A leucine on a surface helix marked the site on our target, a thioredoxin-dependent peroxiredoxin from Bacillus. Glutamates lay around it, and further along the surface came a phenylalanine, a proline, a methionine and a valine.

The target sequence was: MMNQGDQAINFELPSSMGGNVNLKEYLGKYIVLFFYPKDGTPGCTKEVCSFRDSFEKFLEFEDVVLFGISADGLESHKKFIVKNNLPFELLSDEKFEVAKQYGVFEEKKFLKKVINSIVRTTFILNKEGVVQKVFRDVNPNQHAEEVLVEIANLKKSNEERESLEEKSF

Our starting design, an 80-residue minibinder, was: QLPRDILLLVPGRSGREFFRPRVPDDEEVRRFVEESAREAEEALRRGDEDGAALEDLKAYRELQRGPAPRRELAEFLRRQ

Backbone model:
């Protein structure tokens, strides 16, 4: 299970915007990774629309990037983007490999069958790729707002630390 | 001529909107944006507005590499 203080595990996943996203290429920025169960469900739709409706605020930070991750394929992601007018990319983890590495993979027994799922979880990584915040069992309705608040807090705390380091004591 | 002729179909609050970005003076980015714009125009000619929007999002992803395009798009979305 991936927790605060852990170094994020690198991955390379296919993107709805074409090509692959290699996580380490985005170091130097705060990275928001939101894992969600499945394209098109009501809860996941509310979550992505929350990020969509606040997207200009994420852009204003200039040093923040946002990736959504589920096990759906790229064609499903493209439909989800078009239907909900999403301005950000979605990554495809079809074999649950990244979900397992991040500890957000779940096998549920239901009527003696195994159902594979992603637990709705959001990670905020600092510029060095260290996990700074984990939101587990996310309530999708207001999730983008709580992520934005946390990013603002992290940036303020980092600025205070850097300011103290620059002063001669 | 190239930056002035590029219109991206991007998500806005009222649906998809045309946005004219300022393309940075970076040859790799300019080339990518031009290619995506061509693919989007071709999609529009065949009536594939969804495909055009997806191609334009690829161009937008490359434009986000610089701070000026990010501010420009943020301002555009805020005005929506």
């Amino acid at each position: 299970m991936m927790n605060q203080g852990d170094q994020a595990i690198n991955f390379e996943l296919p993107s709805s915007m074409g090509g692959n996203v290699n996580l380490k290429e985005y170091l130097g920025k705060y990275i928001v990774l939101f894992f969600y169960p499945k394209d098109g469900t009501p809860g996941c739709t509310k979550e992505v629309c929350s990020f969509r409706d606040s997207f200009e605020k994420f852009l204003e930070f200039e040093d923040v990037v946002l990736f959504g991750i589920s096990a759906d394929g790229l064609e499903s992601h493209k439909k989800f983007i078009v239907k909900n007018n999403l301005p950000f990319e979605l990554l495809s983890d079809e074999k649950f490999e990244v979900a397992k590495q991040y500890g957000v993979f779940e096998e549920k027994k239901f009527l003696k069958k195994v159902i594979n799922s992603i637990v709705r979880t959001t990670f905020i990584l600092n510029k060095e790729g260290v996990v700074q915040k984990v939101f587990r069992d996310v309530n999708p309705n207001q999730h983008a707002e709580e992520v934005l608040v946390e990013i603002a807090n992290l940036k303020k705390s980092n600025e205070e630390r850097e300011s103290l380091e620059e002063k001669s004591f | 001529q190239l930056p002035r002729d590029i219109l991206l179909l991007v998500p806005g609050r009222s649906g998809r909107e045309f946005f004219r970005p300022r393309v940075p003076d970076d040859e790799e980015v300019r080339r990518f944006v031009e290619e995506s714009a061509r693919e989007a125009e071709e999609a529009l000619r065949r009536g594939d507005e969804d495909g055009a929007a997806l191609e334009d999002l690829k161009a937008y992803r490359e434009l986000q590499r610089g701070p000026a395009p990010r501010r420009e798009l943020a301002e555009f979305l805020r005005r929506q």

Nothing was tested at the bench; every structure and every effect on binding was computed.

At the outset, the binder's second helix lay across the target's Met17, Phe55, Val82 and Pro87. Its third helix covered that leucine, Leu59, and paired arginines with the target's Glu60 and Glu62, while a loop between two binder strands hydrogen-bonded to the target's Asn85.

We began with Gly66Phe, at a binder loop glycine that had no steady contact with the target. The predicted grip was thereby greatly tightened. The phenylalanine found no lasting partner either, so contacts did not explain the gain; perhaps replacing a flexible glycine steadied the link between the helices. This candidate became the parent sequence, the one on which further mutations were made.

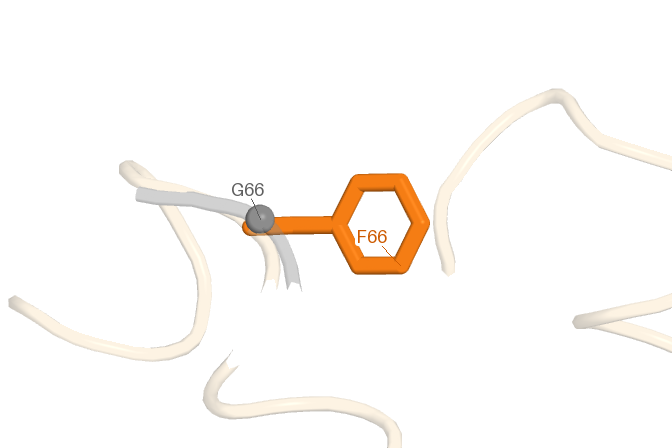
Gly66Phe is shown with the old residue gray and the new orange; target residues, otherwise blue, are too distant to appear. In every panel, a dashed line is a polar contact in that particular model; the description keeps to bonds found in a majority of the models.

Next came Arg78Lys, in the binder's third helix, where the arginine formed a salt bridge with the target's Glu60. As a result, predicted affinity was neither gained nor lost, and the parent sequence stayed. Lysine made the same bridge, suggesting that either positive side chain would serve.

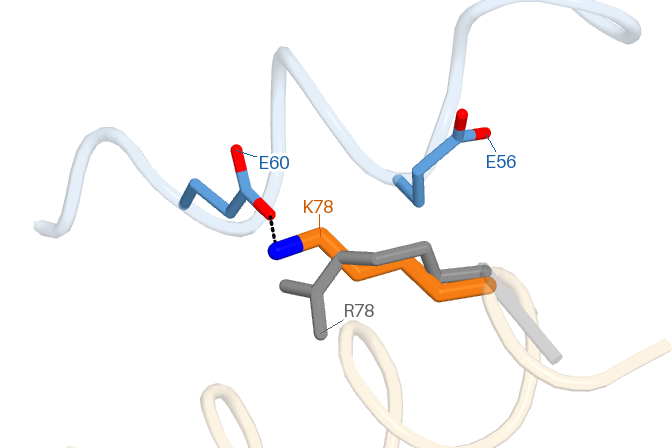
Arg78Lys is shown with the target's Glu56 and Glu60.

Ala74His, a turn earlier, replaced an alanine resting against the target's Glu56 and Leu59. This candidate was predicted to bind far less strongly than the parent sequence. It could not be placed reliably on the target, possibly because a ring did not fit where a methyl group had sat.

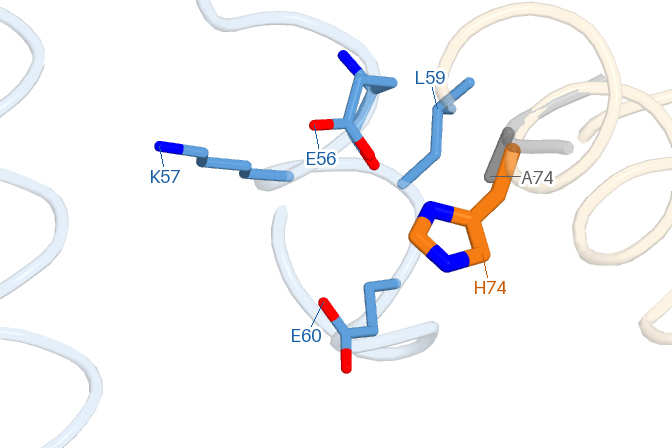
Ala74His is shown with the target's Glu56, Lys57, Leu59 and Glu60.

In the second helix, Leu54Tyr changed a leucine that lay against the target's Lys78 and Val82. With tyrosine present, the modelled hold loosened sharply. The ring kept those partners and added a hydrogen bond to the backbone of the target's Ser16, but the binder's Leu57 left the target's Pro87, and binder Tyr60 left target Phe55. The extra bulk may have levered the helix out of position.

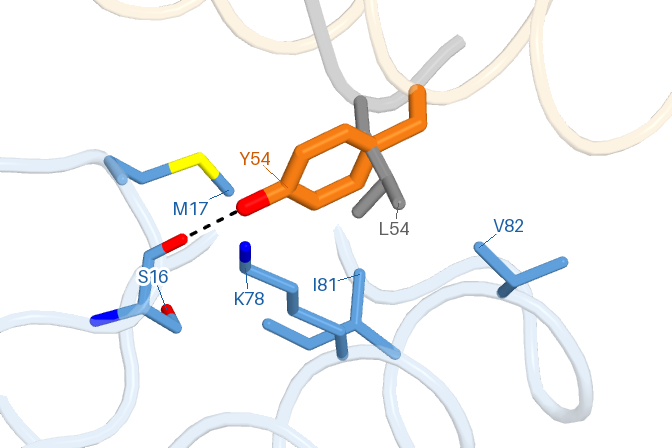
Leu54Tyr appears beside the target's Ser16, Lys78 and Val82.

The binder was then altered by Arg70Lys. This third-helix arginine hydrogen-bonded to the target's backbone at Phe58, Leu59 and Val64, and leaned on Leu59 and Glu62. The computed grip became much weaker. Lysine kept the packing, but traded those bonds for one to the backbone of Glu62 and came near the target's positively charged Lys29. Charge alone apparently could not replace arginine's broad guanidinium group, which can reach several carbonyls at once.

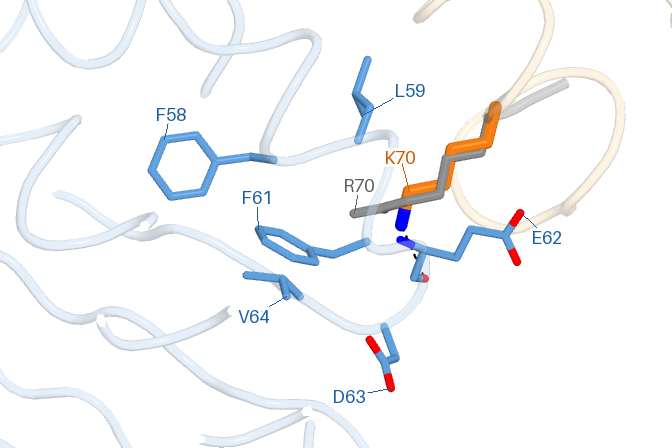
Arg70Lys is shown among the target's Phe58, Leu59, Glu62 and Val64.

Arg13His fell in the loop between the binder's strands. That arginine had bridged to the target's Glu56 at the start, but in the parent sequence it only grazed the target's Asp53. The mutation cost a great deal of predicted affinity, and no dependable arrangement of the complex emerged. So faint a contact did not account for the loss.

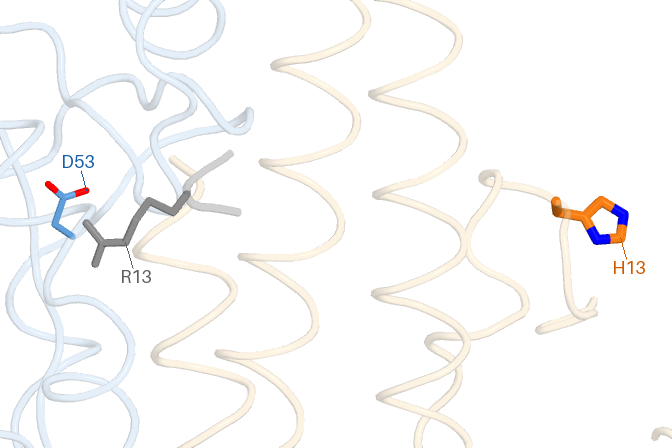
Arg13His, laid onto the parent's pose, is shown with the target's Asp53.

Pro67Ala, at the start of the third helix, replaced a proline that just brushed the target's Glu62. This candidate was expected to bind about as strongly as the parent sequence, and was not kept. Alanine brushed the same residue, so the proline ring seemed dispensable.

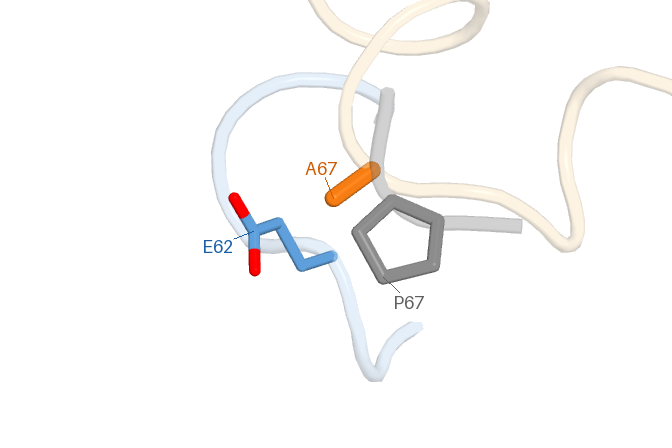
Pro67Ala appears beside the target's Glu62.

Ala74Asn returned to the binder alanine lying against the target's Glu56 and Leu59. With asparagine there, the predicted hold slackened greatly, and the binder had no well-defined position. Even a modest polar side chain was probably too much for this close approach.

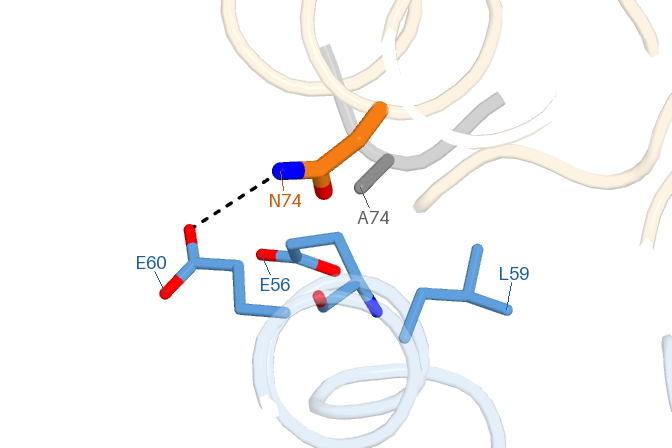
Ala74Asn is shown with the target's Glu56, Leu59 and Glu60.

Arg70Gly removed the binder side chain that reached the target's backbone at Phe58, Leu59 and Val64. The modelled grip was thereby severely loosened, and no convincing complex remained. As with lysine, losing arginine's hydrogen bonds was the likely cause, and glycine may also have destabilized the helix.

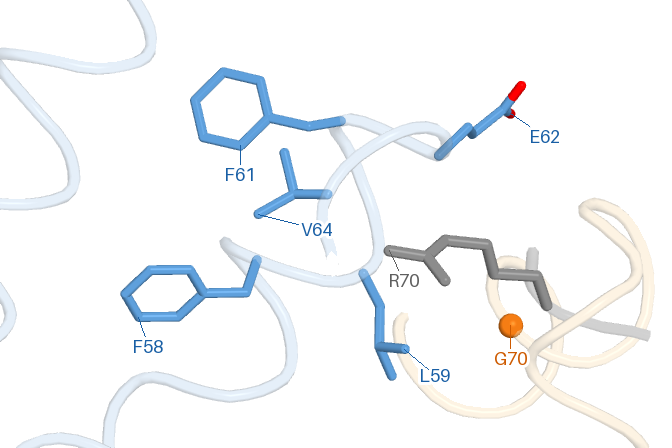
Arg70Gly is shown among the target's Phe58, Leu59, Glu62 and Val64.

On the binder's second strand, Arg16Tyr replaced an arginine in light contact with the target's Val82 and Asn85. Computed affinity was essentially unchanged, and the parent sequence stood. Tyrosine skimmed those residues and neighbouring Ile81. Elsewhere, the binder's Gly15, Leu57 and Gln64 lost their respective contacts with the target's Asn85, Pro87 and Phe55, so a vanished contact did not always mean a poorer prediction.

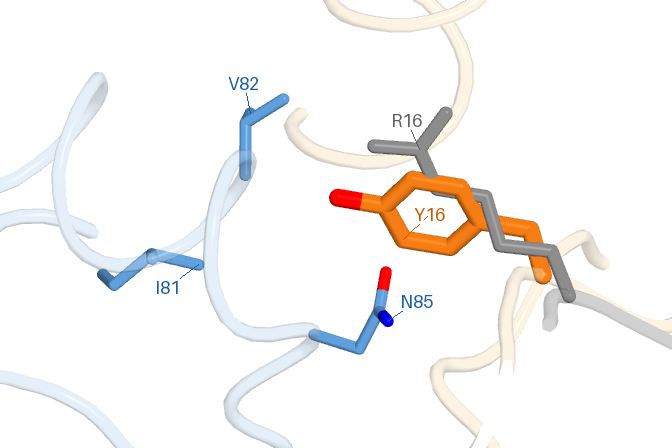
Arg16Tyr appears with the target's Ile81, Val82 and Asn85.

Lys58Ala shortened a second-helix lysine that rested on the target's Met17. The candidate was predicted to bind much more weakly than the parent sequence, and its placement became uncertain. The lysine's long hydrocarbon stem may have covered the methionine in a way that alanine could not.

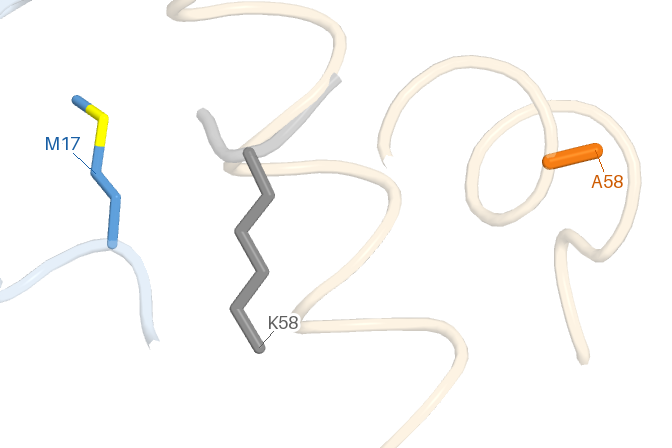
Lys58Ala, laid onto the parent's pose, is shown with the target's Met17.

In the first strand, Pro11Tyr changed a proline nestled against the target's Asn85 and Pro87. Once tyrosine was present, the expected hold loosened greatly. It touched Asn85 but not Pro87, while the binder's Gly15 lost its hydrogen bond to Asn85 and binder Gln64 parted from target Phe55. Proline's compact, rigid ring plausibly both fitted this spot and shaped the adjoining loop.

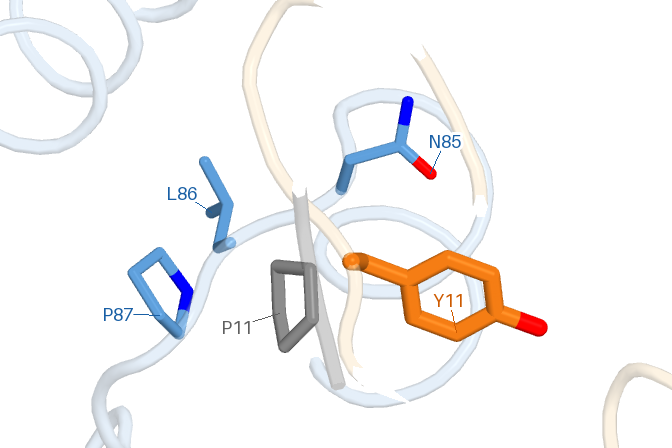
Pro11Tyr is shown with the target's Asn85, Leu86 and Pro87.

The second helix was next altered by Asp50Leu, at an aspartate touching the target's Val82. The predicted grip was loosened. Leucine reached both Lys78 and Val82 on the target, but the binder's Leu54 lost Val82 and its Leu57 lost target Pro87. The new hydrophobic group seemed to compete with a neighbour for the same surface.

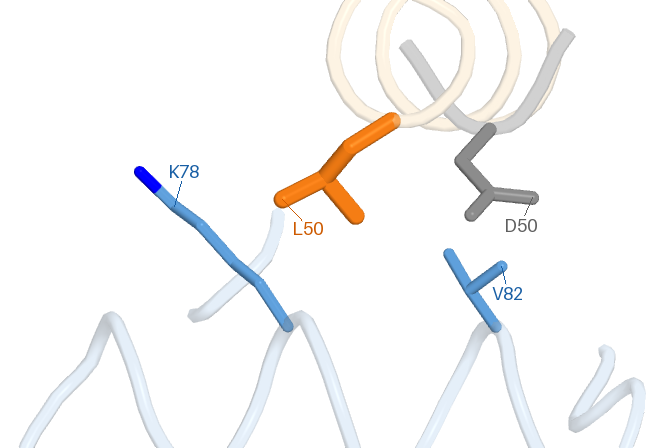
Asp50Leu appears beside the target's Lys78 and Val82.

Further along that helix, Arg61Pro replaced an arginine that lay against the target's Met17 and Glu89 and formed a salt bridge with the latter. As a result, much of the computed affinity was lost, along with any trustworthy binding arrangement. Proline could not supply the charge and, lacking a backbone amide hydrogen, probably disrupted the helix too.

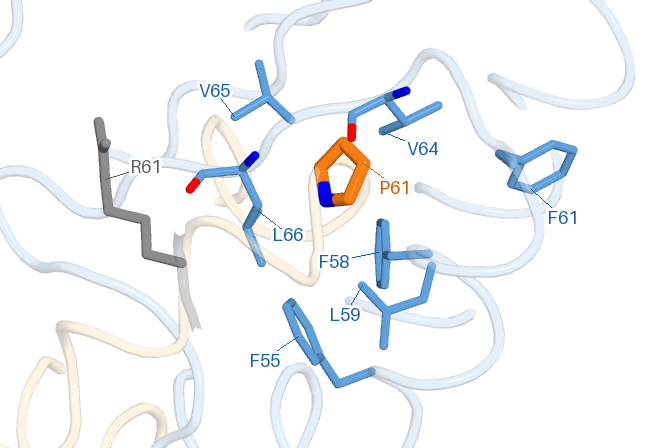
Arg61Pro, laid onto the parent's pose, is shown with target residues including Phe55, Phe58 and Leu59.

Gly12Ile changed a binder loop glycine whose backbone hydrogen-bonded to the target's Asn85. In the prediction, this candidate bound far less strongly than the parent sequence and found no clear seat on the target. A branched side chain may have prevented a turn that glycine made easily.

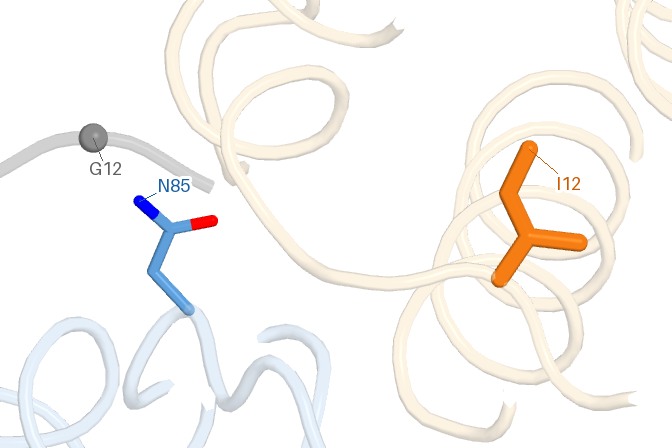
Gly12Ile, laid onto the parent's pose, is shown with the target's Asn85.

Next door, Pro11Asn revisited the proline that met the target's Asn85 and Pro87. With asparagine in place, the modelled hold weakened drastically, and the binder's position was unresolved. An aromatic and a small polar replacement had now fared alike, which pointed to the loss of proline itself more than to size.

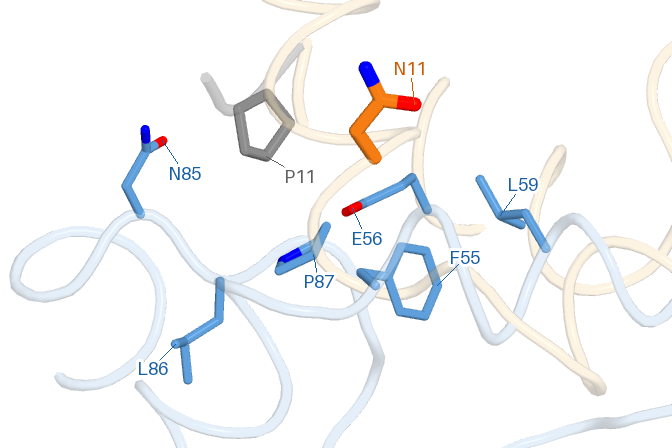
Pro11Asn, laid onto the parent's pose, is shown with target residues including Asn85, Leu86 and Pro87.

Ala74Met put a flexible, hydrophobic side chain where the binder's alanine met the target's Glu56 and Leu59. The predicted grip was thereby greatly loosened. Methionine kept Leu59 and touched the target's Glu60 in place of Glu56, while the binder's Tyr60 came off target Phe55. Histidine, asparagine and methionine were all larger than alanine, so lack of room was the simplest reading.

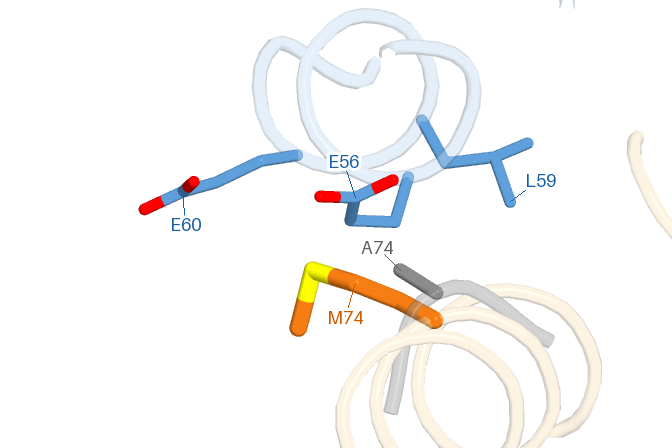
Ala74Met appears with the target's Glu56, Leu59 and Glu60.

Ala53Phe enlarged a second-helix alanine that had no consistent contact with the target. As a result, predicted affinity was gained, and this candidate became the parent sequence. The ring settled against the target's Val82 and Asn85, although the binder's Pro11 gave up Asn85 and its Leu57 gave up target Pro87. It probably filled space that alanine had left empty.

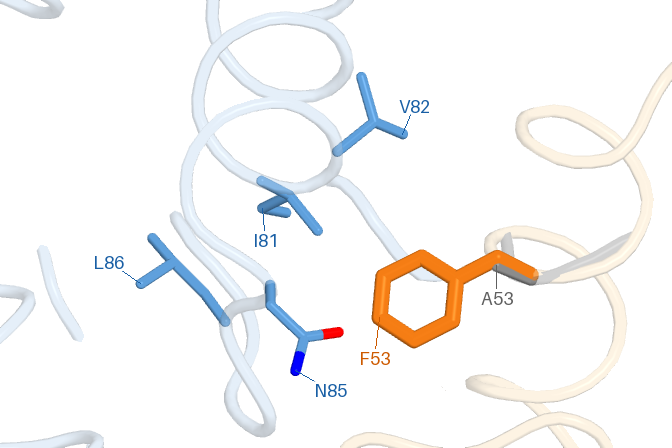
Ala53Phe is shown with the target's Ile81, Val82, Asn85 and Leu86.

The best design overall therefore carried Gly66Phe and Ala53Phe. It was predicted to bind far better than the starting design, with a confidently modelled interface.

Its sequence was: QLPRDILLLVPGRSGREFFRPRVPDDEEVRRFVEESAREAEEALRRGDEDGAFLEDLKAYRELQRFPAPRRELAEFLRRQ

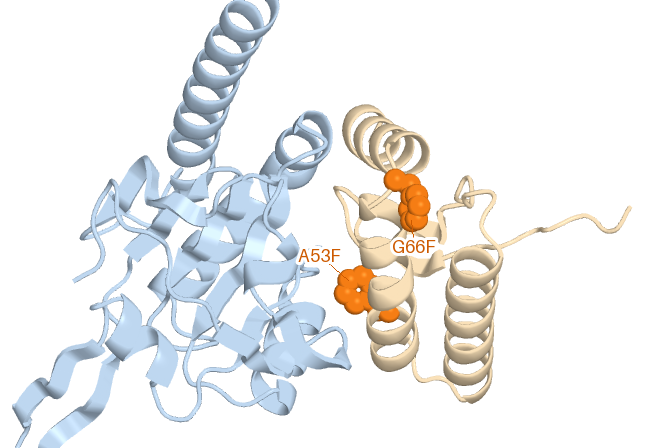
The whole final complex is shown with the target pale blue, the binder pale orange, and the Gly66Phe and Ala53Phe side chains as orange spheres.

So what did this target want from a binder? Around the target's Leu59, the predictions favored arginine at binder position 70 to hydrogen-bond with the backbone, a small alanine at 74, and either arginine or lysine at 78, facing target Glu60. Over the target's Met17, they favored the binder's long Lys58 and Arg61, the latter paired with target Glu89. Around the target's Val82, they favored binder Asp50, Phe53 and Leu54. They also favored keeping the binder's Pro11, Gly12 and Arg13, and placing phenylalanine at 66, though contacts explained neither of those last two preferences.

The changes to avoid, by these predictions, were extra bulk at binder positions 54 and 74, leucine at 50, proline at 61, and lysine as a stand-in for arginine at 70. Large rings were computed to help only where the old residue had no steady contact with the target.